# Molecular recognition of Bouquet formation protein 4 by a minibinder

The target was Bouquet formation protein 4 from Schizosaccharomyces pombe.

Target sequence: GSTTENEKSRSLPAERNPLYKDDTLDHTPLIPKCRAQVIEFPDGPATFVRLKCTNPESKVPHFLMRMAKDSSISATSMFRSAFPKATQEEEDLEMRWIRDNLNPIEDKRVAGLWVPPADALALAKDYSMTPFINALLEASST

Starting binder sequence: MVTEEDLKKLAKKYKIEIIKWEENDDEDFHTLIIKIDGEEIVFPFYGYDEAEKELKRLVKKRKK

Structure prediction before any mutation:
Amino acid sequence: GSTTENEKSRSLPAERNPLYKDDTLDHTPLIPKCRAQVIEFPDGPATFVRLKCTNPESKVPHFLMRMAKDSSISATSMFRSAFPKATQEEEDLEMRWIRDNLNPIEDKRVAGLWVPPADALALAKDYSMTPFINALLEASST
Amino acid sequence: MVTEEDLKKLAKKYKIEIIKWEENDDEDFHTLIIKIDGEEIVFPFYGYDEAEKELKRLVKKRKK
């Protein structure tokens, strides 16, 4: 055939959160904005780290989230923050692409699609969110 | 606009039990612990419209 089995169709929504204009920004000022929160799971307490990312034009906030224990990051939260006007169909297509092409953590007891740090950084490059994900990964969980 | 009451009605419609609802008023951040099909799931959200979408997605994902 004319295409290889490695070529996969992917289309990201057209309109991006303007917060994510410059993928080369220094992430250091973002680190202290991250907040740790302990959640009481049935299995015992777990800590996650969140970063509030406010769209500078619409003023709508979005939260990026990391699990402290394994540093997994919510890809669902990343997508919704990056593409705030995305339709449900567009979100479903991207979540399917992530399942097919990356290594999501299935059946985790937290809602959303979660990915390991390496996959989160790959997505961050695609969504122009690299400084925000670097900060989230570097932030203290204590 | 989706309200807290709308979310509670939606959860009841889907037979989702709300175990705990933690709010951080300073950041409009919520953490919901729900029970669906005997499993407890932690459900963080920042706005009720987003929460509605996620609840619908959870139900759809579990449909077989």

All structures and changes in binding described here came from a computational model, and none was measured.

## The binder's strands and adjoining loops

The first design, E27I/P44D/R57Q, altered a loop, the third strand and the second helix of the starting binder, an incumbent with no reliable placement on the target. Against that baseline, the mutations lowered predicted affinity. The variant could not be placed either, so no contacts explained the decline.

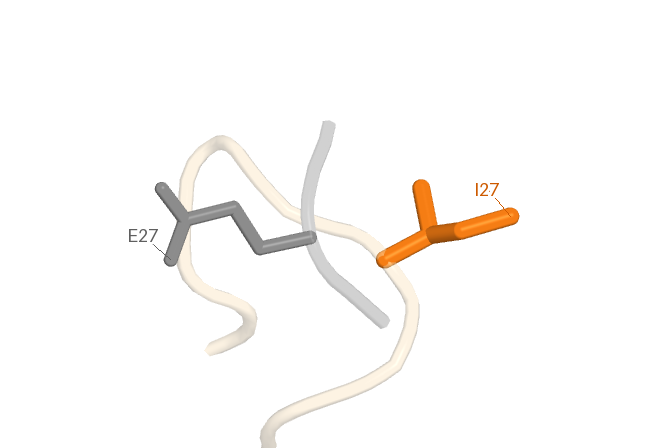
E27I, with the old binder laid onto the new pose, the old side chain gray and the new one orange; target residues, blue in close-ups, are too distant to appear here. In every panel, a dashed line is a polar contact in that particular model; the discussion ignores those that don't recur across predictions.

N24D/T31K/V42D put charges into the same loop and the second and third strands, at positions with no established partners. The binder was predicted to hold the target more loosely than the incumbent did. Its docking remained uncertain, as did the cause.

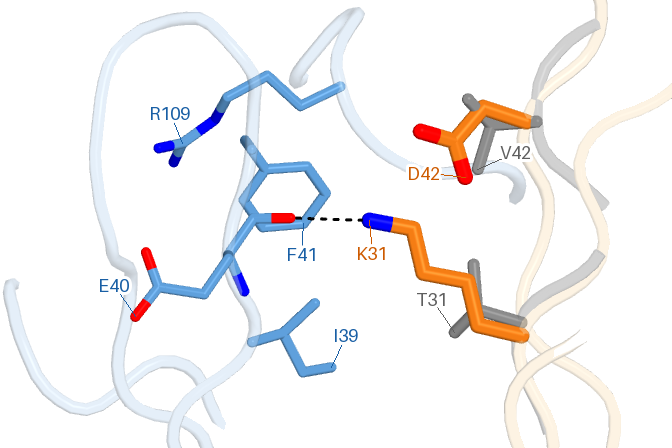
V42D and T31K near target Ile39, Glu40, Phe41 and Arg109, with the old binder laid onto the new pose.

E27Q/I41D/P44V replaced a loop glutamate and two nonpolar residues of the third strand, whose contacts were likewise unknown. Modelled binding deteriorated, and again no dependable complex emerged to show why.

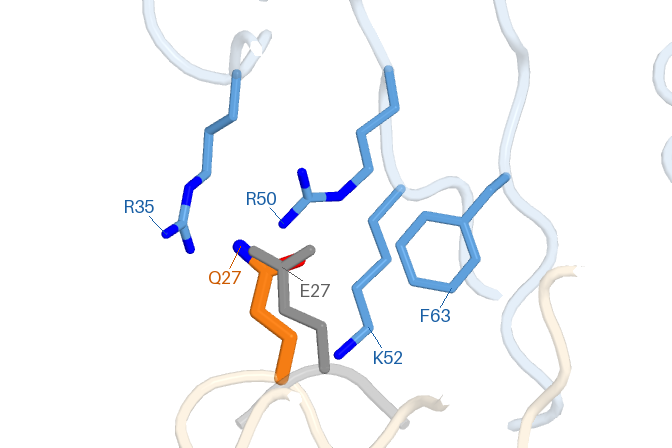
E27Q with target Arg35, Arg50, Lys52 and Phe63.

F29P exchanged the binder's Phe29, a loop residue without a defined partner, for proline. The predicted grip tightened, and this design became the incumbent. The binder now had a credible placement, with Pro29 against target Phe63. Proline restricts the backbone and sits well on aromatic rings, so it may have both shaped the loop and supplied a compact contact.

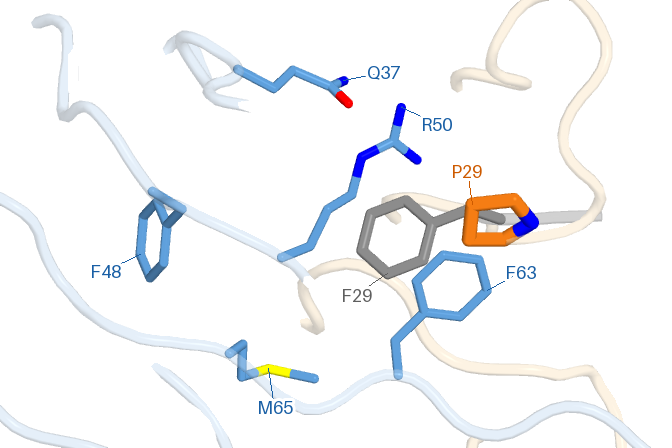
F29P with target Gln37, Phe48, Arg50, Phe63 and Met65.

K20V/N24T/E40Q changed binder Lys20, which grazed target Glu40; Asn24, which hydrogen-bonded to target Gln37; and the binder's own Glu40, which rested on target Pro42. Relative to the incumbent, computed affinity fell. The binder could no longer be placed reliably, although no single mutation could be blamed.

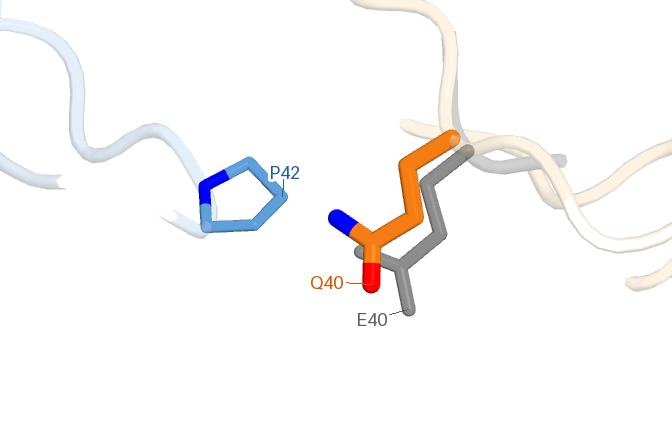
E40Q beside target Pro42.

E40S/V42L/F45L altered the binder's third strand. Glu40 lay on target Pro42, while Val42 met target Phe41 and made main-chain hydrogen bonds with the backbone of target Arg109 and Ala111. Phe45 covered target Gln37, Ile39, Phe48, Arg50, Phe63 and Met65. After these mutations, the modelled hold was looser than the incumbent's. The docking became uncertain, perhaps because leucine could not cover that broad, largely nonpolar patch as the aromatic ring had.

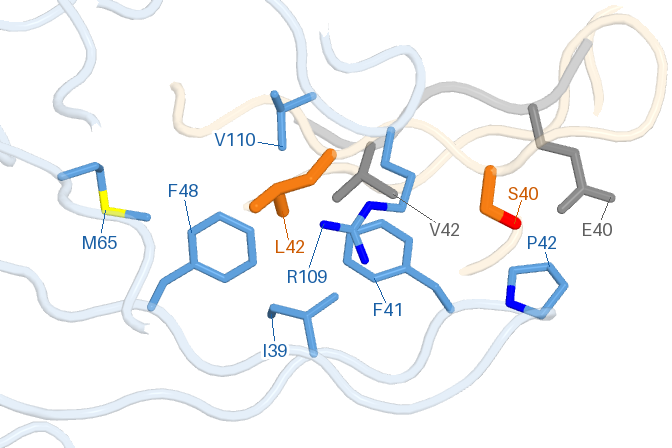
V42L and E40S with target residues including Ile39, Phe41, Pro42 and Arg109.

P44I/Y46G replaced binder Pro44, which touched target Met65 and Val110, and binder Tyr46, which only brushed target Arg80, Ala111 and Gly112. Predicted binding persisted essentially unchanged, and the incumbent stayed. Ile44 met target Ile39 and Met65, and Gly46 skimmed target Pro61 and Phe63. The loop around binder Pro29 gained contacts with target Arg50 and Lys52, but losses elsewhere at target Gln37 and Ile39 may have offset them.

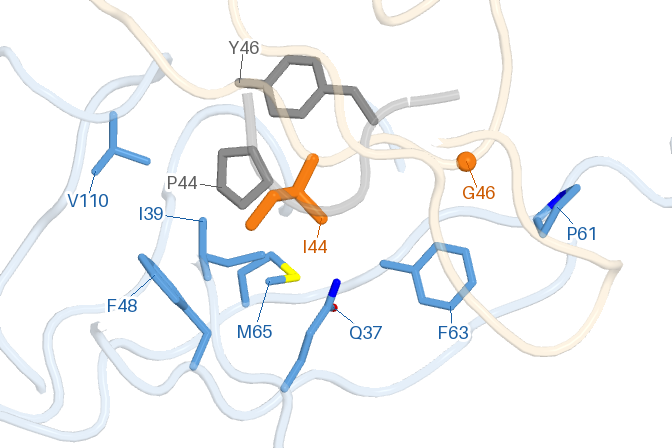
P44I and Y46G with target residues including Ile39, Pro61, Phe63, Met65 and Val110.

In D28E/T31L/K60R, binder Thr31 had rested on target Ile39, whereas binder Asp28 and Lys60 had no lasting partners. The computed grip tightened, and all three mutations were kept. Leu31 still met target Ile39, Glu28 and Arg60 remained unengaged, and binder Asn24 lost its hydrogen bond to target Gln37. Leucine plausibly suited a hydrocarbon neighbour better than polar threonine did, but its contribution was not isolated.

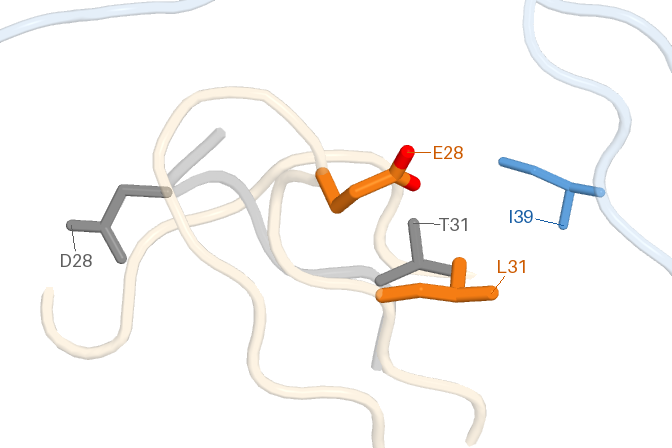
T31L and D28E with target Ile39.

## The charged surfaces beside the nonpolar patch

P44I/Y46A/K53R reached from strand to helix. In the incumbent, Pro44 touched target Phe48, Met65 and Val110, and Tyr46 lay on target Met65 and Ala111, hydrogen-bonding to the latter's backbone. Binder Lys53 formed a salt bridge with target Glu91, close to the like charge of target Arg80. The mutations raised predicted affinity and were carried forward.

Ile44 now met target Ile39, Phe48 and Met65, and Ala46 met target Phe63. Arg53 kept both charged neighbours, hydrogen-bonded to the backbone of target Ala86 and lay along target Thr87 and Gln88. Binder Asp26 and Glu27 engaged target Lys52, while binder Phe45 withdrew from target Gln37, Ile39 and Phe48. Arginine's broader hydrogen-bonding group and the repacked strand may both have helped.

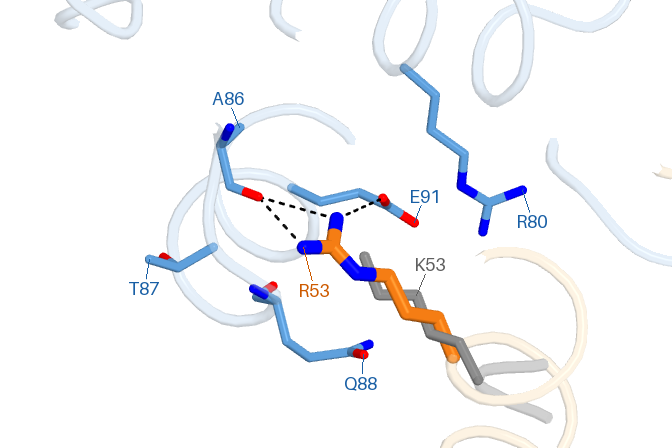
K53R with target Arg80, Ala86, Thr87, Gln88 and Glu91.

E50N/R57Q neutralized two residues of the binder's helix. Glu50 had leaned on target Arg80, and Arg57, though near that same positive charge, had formed salt bridges with target Glu91 and Asp92. The binder was predicted to hold on far more loosely than the incumbent. No reliable complex remained, which suggested that charge pairing along this helix mattered, without separating the two mutations.

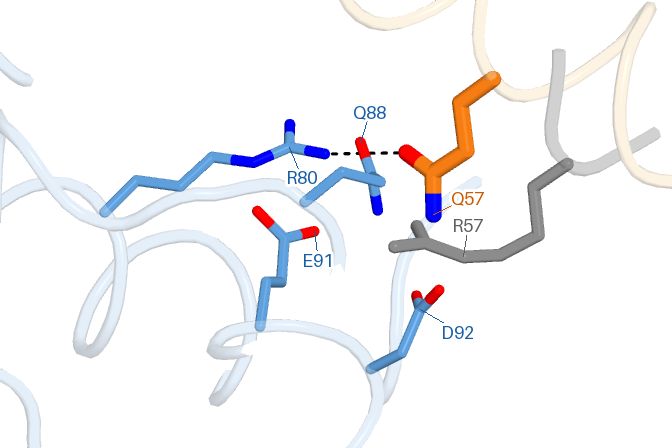
R57Q with target Arg80, Gln88, Glu91 and Asp92.

E27I, now made alone, replaced a binder glutamate that formed a salt bridge with target Lys52 and hydrogen-bonded through its backbone to target Arg50. Modelled binding deteriorated sharply, and the binder lost its defined placement. Isoleucine cannot pair with lysine, and its branched side chain may also have disturbed the loop's shape.

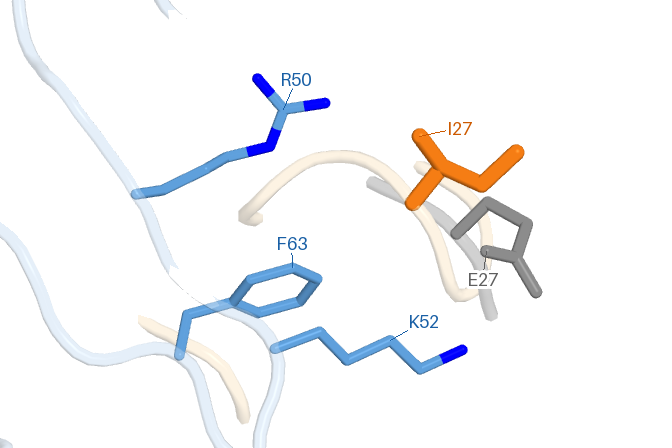
E27I with target Arg50, Lys52 and Phe63.

L31V/E54R shortened binder Leu31, the partner of target Ile39, and reversed the charge of binder Glu54. That glutamate had touched target Ala111 and formed a salt bridge with target Arg80, while lying near target Glu91. The predicted grip loosened greatly, and no trustworthy docking survived. An arginine facing target Arg80 was a likely source of repulsion or crowding, though valine's shorter reach could have added to the loss.

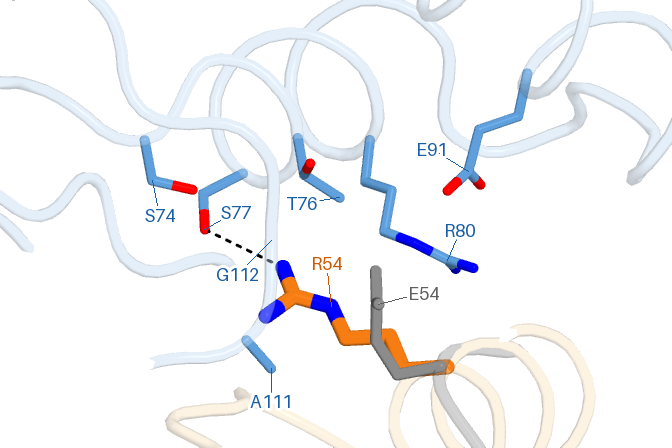
E54R with target residues including Thr76, Arg80, Glu91 and Ala111.

G47E/K61E introduced acids at binder Gly47, which had no persistent contact, and Lys61, which sat near target Arg99. Computed affinity rose above the incumbent's, and both mutations were retained. Glu47 lay against target Val60, Glu61 formed a salt bridge with target Arg99, and binder Glu50 gained contact with target His62 and a salt bridge with target Arg80. Turning repulsion into attraction at position 61 was a plausible explanation, although position 47 may have shared the credit.

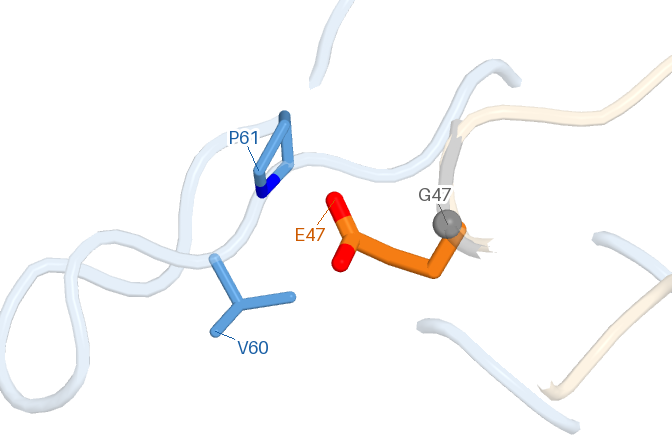
G47E with target Val60 and Pro61.

## Side-chain fit along the strands, loops and helix

V42L/E47M changed binder Val42, which touched target Phe41 and paired with the backbone of target Arg109 and Ala111, and binder Glu47, which touched target Val60. The variant was expected to hold about as tightly as the incumbent and was not adopted. Leu42 preserved valine's contacts and added target Ile39, Met47 extended to target Pro61, and binder Glu40 left target Pro42. Both positions seemed tolerant, perhaps because the backbone pairing and the contact with target Val60 survived.

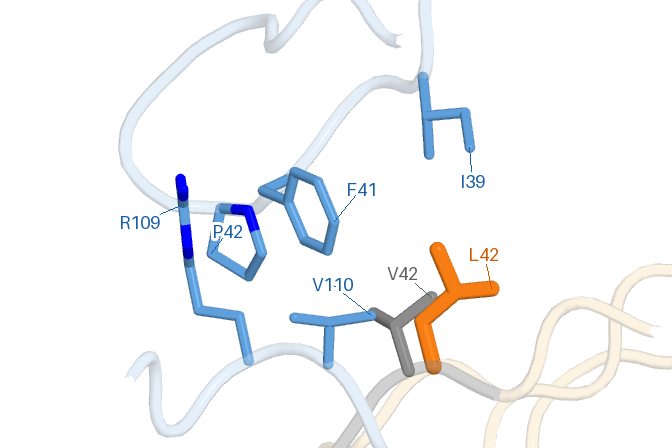
V42L with target Ile39, Phe41, Pro42, Arg109 and Val110.

R53W/R60N replaced two binder arginines. Arg53 had engaged target Ala86, Thr87, Gln88 and Glu91, and Arg60 had by now formed a salt bridge with target Asp92. Predicted binding deteriorated. Trp53 lay against target Arg80, Thr87, Gln88 and Glu91 without arginine's hydrogen bond or salt bridge, and Asn60 found no regular partner. Binder Glu50 also traded its salt bridge for hydrogen bonds. Aromatic bulk apparently could not make up for the lost charge pairing.

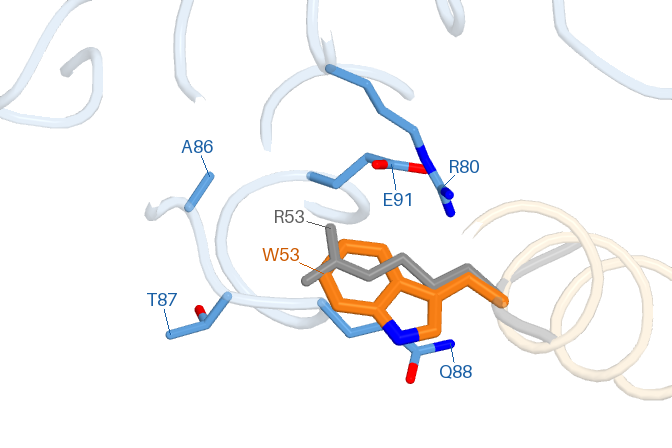
R53W with target Arg80, Ala86, Thr87, Gln88 and Glu91.

W21L/I33Y/E54S changed binder Trp21, which had no stable contact, Ile33, which grazed target Glu40, and Glu54. The last touched target Ala111, hydrogen-bonded to the backbone of target Gly112 and paired with target Arg80, near target Glu91. The modelled grip tightened, and the design became the incumbent.

Leu21 stayed unengaged, Tyr33 only skimmed target Ile39 and Glu40, and Ser54 hydrogen-bonded to target Arg80. Binder Glu28 reached target Arg50, and binder Glu50 exchanged its salt bridge with target Arg80 for a backbone hydrogen bond. Small, neutral serine may have suited a site flanked by opposite charges, though indirect effects of the strand mutations could not be excluded.

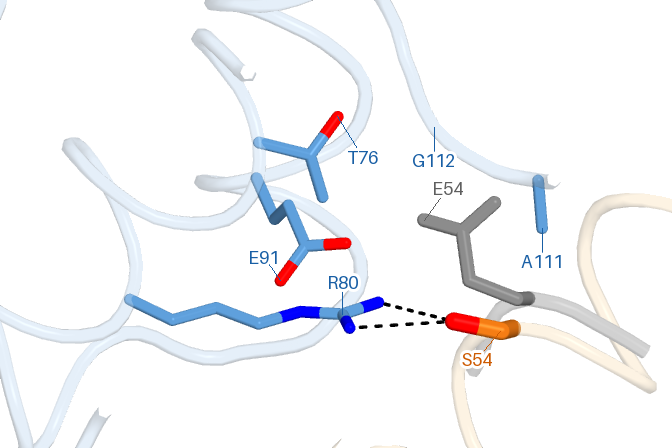
E54S with target Thr76, Arg80, Glu91, Ala111 and Gly112.

E39L/A46M replaced binder Glu39, which lacked a lasting partner, and Ala46, which sat on target Pro61 and Phe63. With the incumbent as the baseline, predicted affinity dropped. Leu39 remained unengaged, Met46 met the same residues as alanine, and binder Glu50 shifted from packing to hydrogen bonding with target His62. These small differences did not clearly explain the loss.

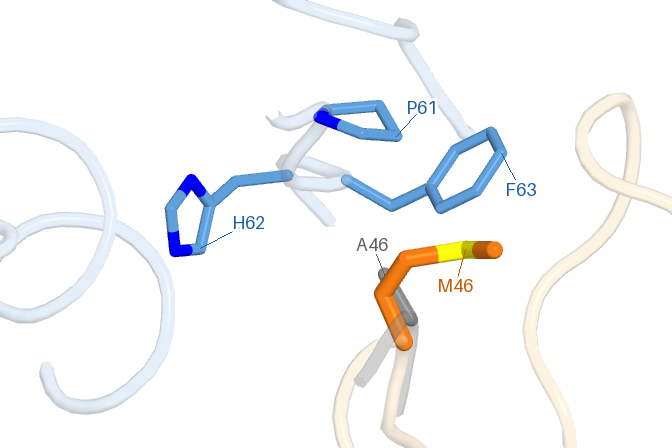
A46M with target Pro61, His62 and Phe63.

P29K/I41L/R53I involved the binder's loop, strand and helix. Pro29 had rested on target Gln37, Arg50 and Phe63, Ile41 on target Val110 and Ala111, and Arg53 had engaged target Ala86, Thr87, Gln88 and Glu91. The computed hold was far looser than the incumbent's. Leu41 kept its partners, but Lys29 retained only target Gln37, and Ile53 scarcely reached target Arg80 and Glu91. Binder residues 26 to 28 lost contacts with target Arg50 and Lys52. The loss probably reflected both a lysine disturbing the loop beside a basic surface and the removal of arginine's polar contacts.

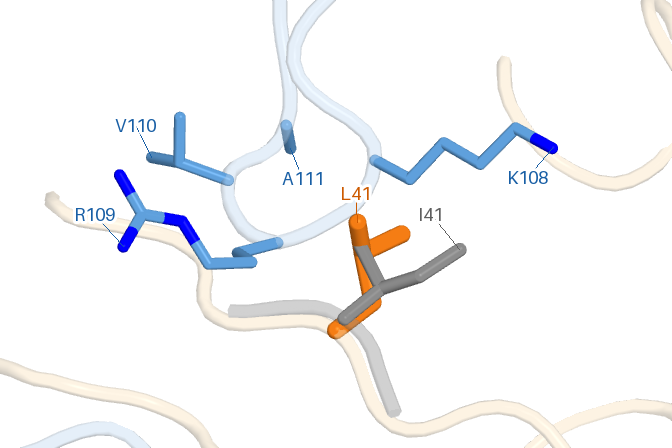
I41L with target Lys108, Arg109, Val110 and Ala111.

## The whole interface

The best design was the incumbent established by W21L/I33Y/E54S, which also carried F29P, D28E/T31L/K60R, P44I/Y46A/K53R and G47E/K61E. It was predicted to bind far better than the starting binder, through a confidently modelled interface.

Final binder sequence: MVTEEDLKKLAKKYKIEIIKLEENDDEEPHLLYIKIDGEEIVFIFAEYDEAERSLKRLVRERKK

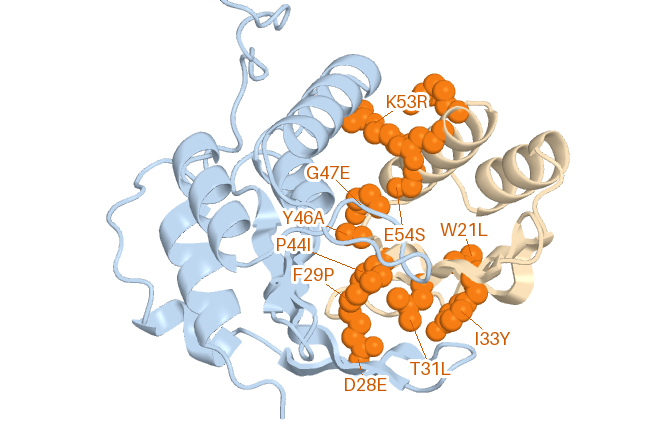
The final complex, with the target pale blue, the binder pale orange and side chains that differ from the start as orange spheres.

The predictions favored an acidic binder loop facing target Arg50 and Lys52, with glutamate at position 27 and proline at 29 against target Phe63. These two preferences rested on single mutations, whereas the rest were inferred from combined ones. The binder's strands did best with nonpolar side chains at 31 and 41 to 44, covering target Ile39, Phe41, Met65, Val110 and Ala111, and with the backbone at 42 paired to target Arg109 and Ala111. Alanine sufficed at 46.

Along the binder's helix, the predictions favored arginines at 53, 57 and 60 facing target Glu91 and Asp92, glutamate at 61 facing target Arg99, and Glu50 and a small polar residue at 54 beside target Arg80. The changes to avoid were those seen in designs with weaker predicted binding: removing the acid at 27, placing a positive charge at 29 or 54, and exchanging the helix arginines for uncharged side chains, however large.